# Side-chain swaps in a minibinder for a clostridial glycosyl transferase

The target is a glycosyl transferase from Clostridia, possibly a single domain of it.

Target sequence: MIGNKFNLATVRKYKEKLDNLGSMVNDLLYGIGLQKINKEDKEILIRSFDNVVKLSGMYNDVAEQVISNKQIITNDPQKYIGDNLSNACTLTEMVYNKYKHLSRFGK

Starting binder: SIQIRIVRLLRRYAKVLGLIPDDSDDDDDDITEEDARLLLKLLRNSDAVSSEDKARLKKKFPGYIKVFEKFGISVN

Predicted structure:
């Protein structure tokens, strides 16, 4: 049932993208510092955050369908997750690349 | 464990955005798969989470609830 809606290799790639996204946000927080990030770039991070909220909602819907119905009924949940994750990564990378030279972690 | 990763990521975004304090309180080791599912369910539709589960989540994860309240999610 899950295999009809998700490809294992793709799901593993999403995990890697989430881990990388988390690493960039962690570096922005602890390596660079929020006081250095200007308001315009924080607004870009808010947009990225909104994409993460959307993909999280889809993951939750899928989990509830599997628990409740033993099958996924949502149309193309993998694409919805992938599109929102791609947008979140792009937006956070834009900000991260501007500031990464200031990181005390040397990235 | 994707849902646990997402819940942790959302908190870190909220910290970097200045929406909650960046304190040393870190509850990553305490998040179960069920906790993560309920936190994400609360974020998506707060009315779908029981009052008992809301009370438990508020007690166990006050930092996450602060994030949700900053985005307009009422947790009674």
């Amino acid at each position: 049932m899950i295999g009809n809606k998700f490809n294992l290799a793709t799901v593993r790639k999403y995990k890697e993208k989430l881990d990388n996204l988390g690493s960039m946000v962690n570096d922005l927080l602890y390596g660079i510092g929020l006081q250095k990030i200007n308001k315009e770039d924080k607004e870009i991070l808010i947009r990225s955050f909104d994409n993460v909220v959307k993909l999280s909602g889809m993951y939750n819907d899928v989990a509830e369908q599997v628990i409740s119905n033993k099958q996924i009924i949502t149309n193309d949940p993998q694409k919805y997750i992938g599109d929102n994750l791609s947008n979140a990564c792009t937006l956070t990378e834009m900000v991260y690349n501007k500031y990464k030279h200031l990181s005390r972690f040397g990235k | 464990s994707i849902q646990i990763r997402i819940v942790r990521l959302l908190r870190r975004y909220a910290k970097v955005l200045g929406l909650i304090p960046d304190d040393s309180d870190d509850d990553d080791d305490d998040i179960t798969e069920e906790d993560a599912r309920l936190l994400l369910k609360l974020l998506r539709n707060s009315d779908a989470v029981s009052s008992e589960d809301k009370a438990r989540l508020k007690k166990k994860f006050p930092g996450y609830i602060k994030v949700f309240e900053k985005f307009g999610i009422s947790v009674n």

Every structure and binding outcome here is predicted by computation, and none is measured.

## Step 1: Leucine 17 to tyrosine

Suppose leucine 17 to tyrosine is introduced into the binder's first helix. What happens to binding?

Result: It probably weakens. Leu17 rests against the target's Lys42, Leu45 and Ile46, whereas the variant cannot be placed with confidence. The ring may be too bulky here. The starting design remains the template, the best design so far, on which each swap is made.

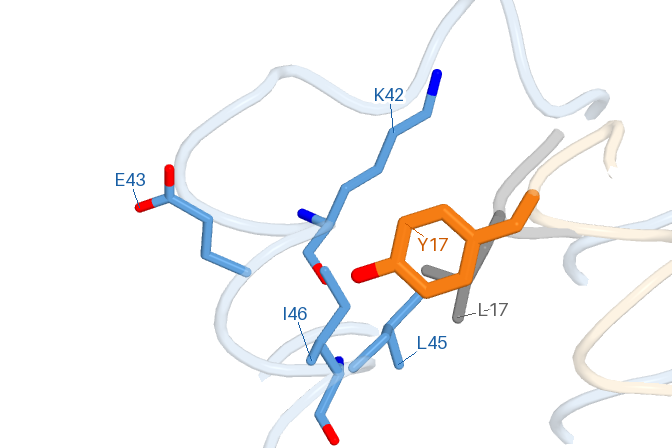
Leucine 17 (gray) to tyrosine (orange), overlaid on the earlier pose, with target Lys42, Leu45 and Ile46 in blue. These views use one predicted model apiece and draw its polar contacts as dashes; the discussion ignores those that don't recur across predictions.

## Step 2: Isoleucine 6 to proline, leucine 17 to arginine

Does pairing isoleucine 6 to proline with leucine 17 to arginine improve recognition of the target?

Result: No, predicted recognition worsens. Ile6 sits among the target's Leu18, Leu55, Ser56 and Tyr59, but the pair yields no reliable complex. Proline could disrupt the first helix, and arginine brings charge to a largely hydrophobic patch. Either may be responsible.

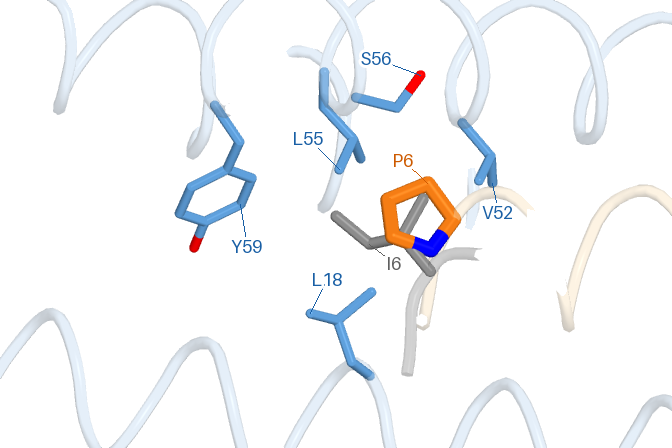
Isoleucine 6 to proline, overlaid on the earlier pose near target Leu18, Leu55 and Tyr59.

## Step 3: Tyrosine 13 to methionine

Where does tyrosine 13 to methionine belong: stronger binder, weaker binder or no change?

Result: Essentially no predicted change. On the first helix, Tyr13 touches the target's Val25, Ser48, Phe49 and Val52, and hydrogen-bonds to Ser48 and Thr92. Methionine keeps the packing without those bonds, suggesting that packing matters more. The template keeps tyrosine.

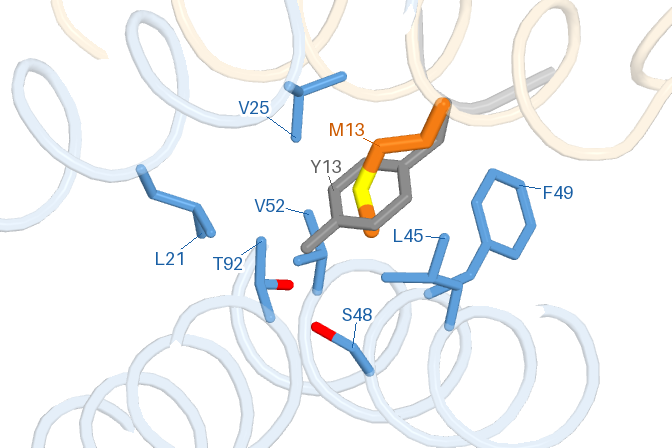
Tyrosine 13 to methionine, with target Val25, Ser48, Phe49, Val52 and Thr92.

## Step 4: Leucine 17 to asparagine

Is it true that leucine 17 to asparagine leaves binding unaffected?

Result: No, binding is expected to drop. The binder's placement becomes uncertain. Asparagine is close to leucine in size but polar, probably a poor partner for the target's Leu45 and Ile46. Leucine stays.

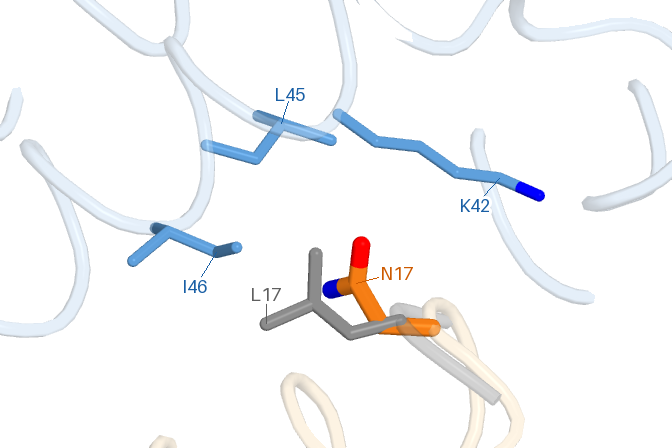
Leucine 17 to asparagine, overlaid on the earlier pose beside target Lys42, Leu45 and Ile46.

## Step 5: Leucine 10 to histidine

Leucine 10 to histidine: keep or toss?

Result: Toss; modelled binding worsens. Leu10, midway along the first helix, meets the target's Phe49, Val52 and Val53. With histidine no dependable arrangement emerges, perhaps because its polar ring finds no hydrogen-bond partner among those side chains.

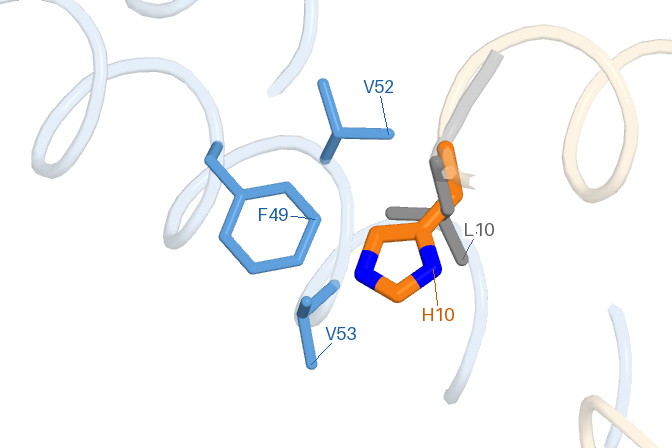
Leucine 10 to histidine, overlaid on the earlier pose by target Phe49, Val52 and Val53.

## Step 6: Arginine 5 to methionine

If arginine 5 to methionine is adopted, is it worth keeping?

Result: Yes, predicted binding improves. Arg5, early in the first helix, forms a salt bridge with the target's Asp19 but also lies against its positively charged Lys15. Methionine touches both and adds target Leu18, which the binder's Ile2 releases. Less repulsion and more hydrophobic contact plausibly outweigh the lost bridge. Met5 joins the template.

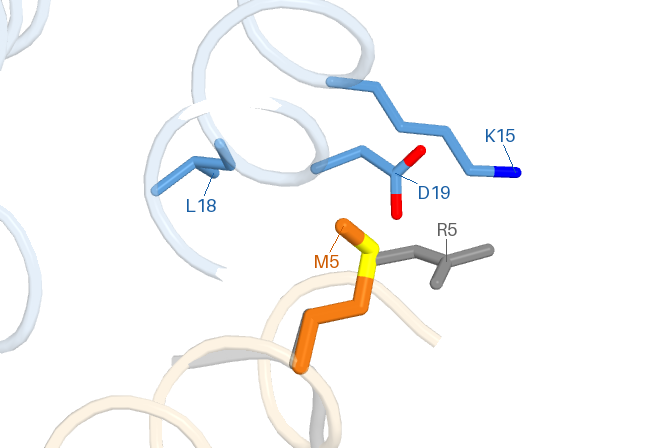
Arginine 5 to methionine, with target Lys15, Leu18 and Asp19.

## Step 7: Methionine 5 to glutamine

Suppose the binder now changes methionine 5 to glutamine. How does binding respond?

Result: It likely weakens. Glutamine keeps contact with the target's Leu18 and hydrogen-bonds to Asp19, but loses the packing against target Lys15 and Asp19. Since both arginine and glutamine trail methionine, this site seems to value nonpolar contact over a polar bond. Met5 stays.

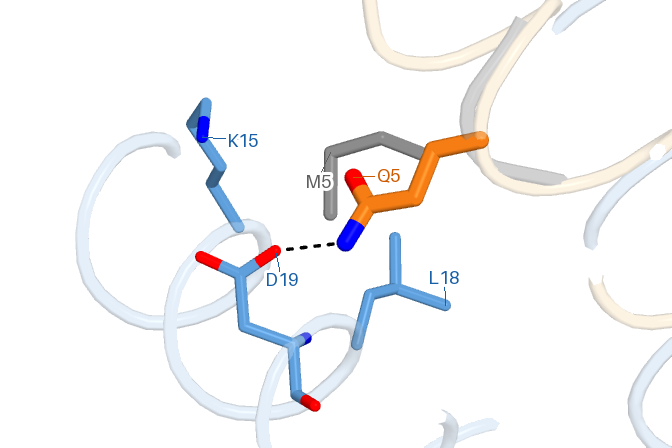
Methionine 5 to glutamine, beside target Lys15, Leu18 and Asp19.

## Step 8: Leucine 10 to valine

Does leucine 10 to valine confer better recognition?

Result: No, computed recognition worsens. The shorter valine reaches the target's Phe49 but no longer Val52 or Val53. Elsewhere, binder Leu40 loses target Ser56, while binder Lys15 gains a hydrogen bond to target Tyr30. Valine may fill too little space, and the template is unchanged.

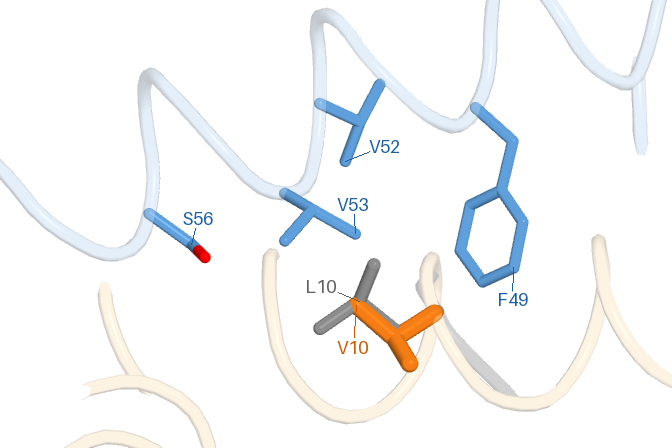
Leucine 10 to valine, with target Phe49, Val52 and Val53.

## Step 9: Valine 16 to tryptophan, serine 24 to tyrosine

Stronger, weaker or no change: which describes valine 16 to tryptophan plus serine 24 to tyrosine?

Result: A far weaker binder is predicted. Val16, on the first helix, nestles against the target's Leu28 and Leu29, while the binder's loop residue Ser24 has no lasting target contact. The variant has no trustworthy placement. Crowding by tryptophan is plausible, but the swaps are not separated, and both are dropped.

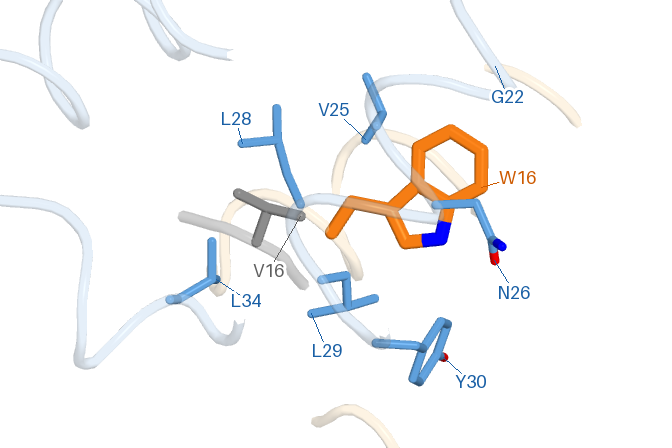
Valine 16 to tryptophan, near target Val25, Leu28 and Leu29.

## Step 10: Leucine 10 to alanine

Is it true that leucine 10 to alanine makes no difference to binding?

Result: No, predicted binding drops. Like valine, alanine retains only the target's Phe49 and probably leaves a gap. A new hydrogen bond from binder Arg44 to the backbone of target Gly57 apparently does not compensate. The template keeps leucine.

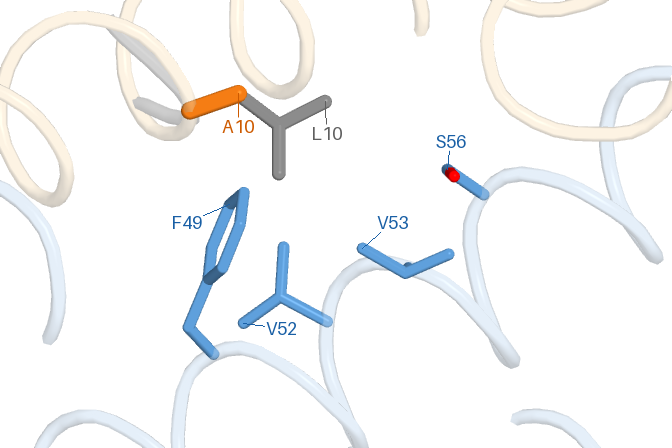
Leucine 10 to alanine, facing target Phe49, Val52 and Val53.

## Step 11: Phenylalanine 71 to isoleucine

Phenylalanine 71 to isoleucine: keep or toss, binding-wise?

Result: Keep; modelled binding improves greatly. From the binder's fourth helix, both side chains touch the target's Phe49, so the contacts do not explain the gain. The smaller, branched isoleucine may fit better between that ring and the rest of the binder. Ile71 enters the template.

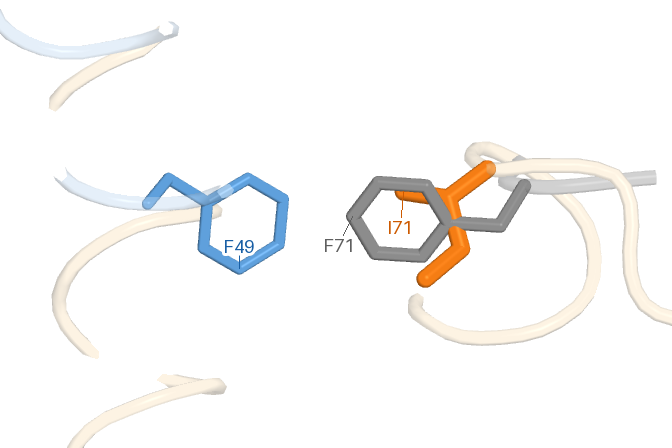
Phenylalanine 71 to isoleucine, next to target Phe49.

## Step 12: Tyrosine 13 to methionine

If tyrosine 13 to methionine is made in this newer template, is it worth keeping?

Result: Not especially; predicted binding hardly moves. Methionine again covers the target's Val25, Ser48, Phe49 and Val52 without hydrogen-bonding to Ser48 or Thr92, further evidence that those bonds are dispensable. Tyr13 remains.

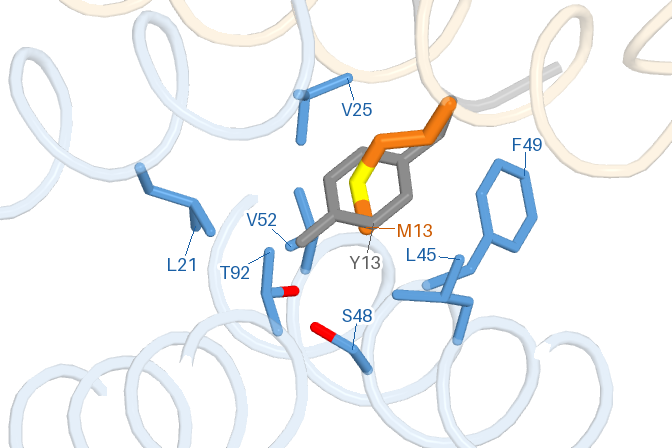
Tyrosine 13 to methionine, among target Val25, Ser48, Phe49, Val52 and Thr92.

## Step 13: Leucine 10 to isoleucine, aspartate 22 to alanine

Suppose leucine 10 to isoleucine and aspartate 22 to alanine arrive together. What happens to binding?

Result: It likely improves. Ile10 holds the target's Phe49 and gives up Val52 and Val53, so losing those contacts cannot by itself rule a design out. In the binder's loop, Asp22 grazes target Leu29 and Tyr30; Ala22 brushes these and Leu34 too. Binder Lys15 gains a hydrogen bond to target Tyr30.

Isoleucine preserves leucine's volume, and alanine removes a charge near hydrophobic residues. Either swap could supply the gain, and both join the template.

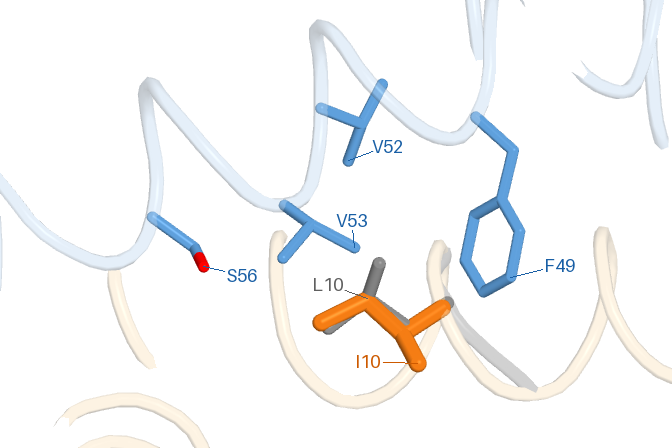
Leucine 10 to isoleucine, with target Phe49, Val52 and Val53.

## Step 14: Isoleucine 10 to methionine

Does isoleucine 10 to methionine improve recognition of the target?

Result: No, predicted recognition worsens sharply. Both residues touch the target's Phe49, so the contacts offer no explanation. Perhaps a long, flexible chain fits less well than a compact, branched one. Ile10 stays.

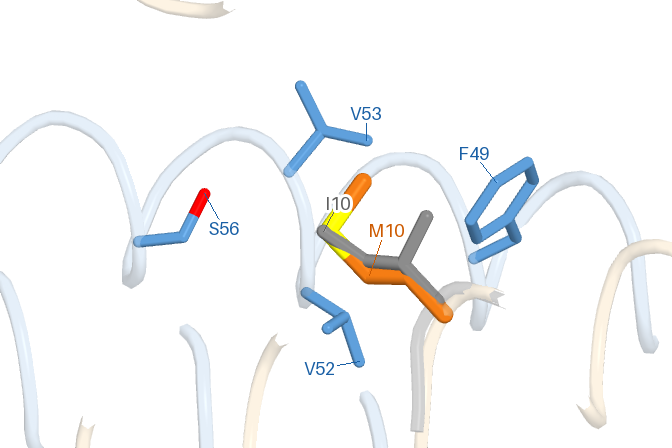
Isoleucine 10 to methionine, beside target Phe49, Val52 and Val53.

## Step 15: Isoleucine 6 to methionine, aspartate 29 to glutamate

Which bin suits isoleucine 6 to methionine with aspartate 29 to glutamate: stronger, weaker or no change?

Result: Weaker, by prediction. Met6 keeps the target's Leu18, Leu55 and Ser56 but loses Tyr59, although binder Ile2 picks up target Lys15 and Leu18. The binder's loop position 29 makes no steady contact either way. That points toward position 6 without proving it, and neither swap is kept.

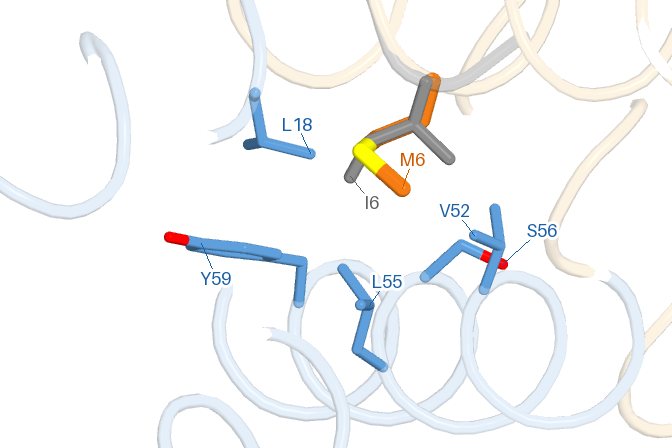
Isoleucine 6 to methionine, with target Leu18, Leu55, Ser56 and Tyr59.

## Step 16: Arginine 12 to methionine

Is it true that arginine 12 to methionine leaves binding unaffected?

Result: Yes, computed binding is essentially unaffected. Arg12, on the first helix, skims the target's Val25, Asn26 and Leu29. Methionine settles more firmly against Val25 and Asn26, but the closer contact brings no evident benefit. The template keeps arginine.

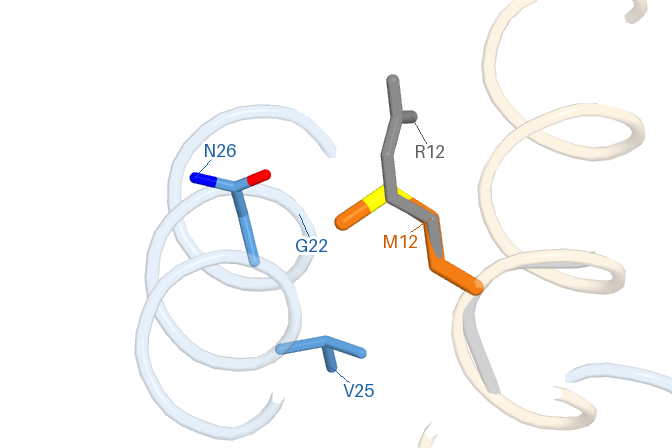
Arginine 12 to methionine, near target Gly22, Val25 and Asn26.

## What this target wants from a binder

The best design carries arginine 5 to methionine, leucine 10 to isoleucine, aspartate 22 to alanine and phenylalanine 71 to isoleucine. It is predicted to bind far better than the start, with a confidently modelled interface.

Final binder: SIQIMIVRLIRRYAKVLGLIPADSDDDDDDITEEDARLLLKLLRNSDAVSSEDKARLKKKFPGYIKVFEKIGISVN

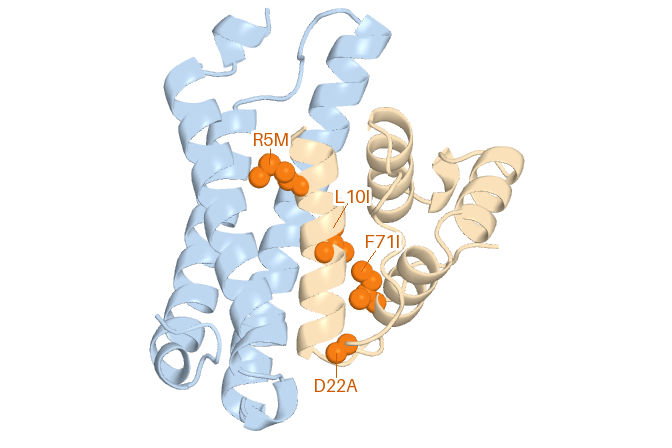
The final complex, with the target pale blue, the binder pale orange and side chains that differ from the start as orange spheres.

The predictions favor a hydrophobic face on the binder's first helix, laid along the target's helices. Met5 and Ile6 cover target Leu18 and its surroundings. Leu9, Ile10 and Tyr13 span target Val25, Phe49 and Val52, while Val16 and Leu17 reach target Leu28, Leu29, Leu45 and Ile46. On the second helix, Lys41 and Arg44 add salt bridges to target Glu64 and Asp61, though no swap tests their value.

The target's Phe49 is a hub, touched by binder positions 10, 13, 17 and 71. Here the predictions favor a branched side chain of leucine or isoleucine size at 10, tyrosine or methionine at 13, leucine at 17 and isoleucine at 71. Further out, they prefer methionine to the polar options at 5, and accept arginine or methionine at 12.

They argue against small residues, histidine and especially methionine at 10, and against tyrosine or asparagine at 17. Proline or methionine at 6, tryptophan at 16 and arginine at 17 are also suspect, though each appears only in a paired swap. Overall, predicted binding seems to depend more on well-fitted nonpolar side chains than on extra hydrogen bonds.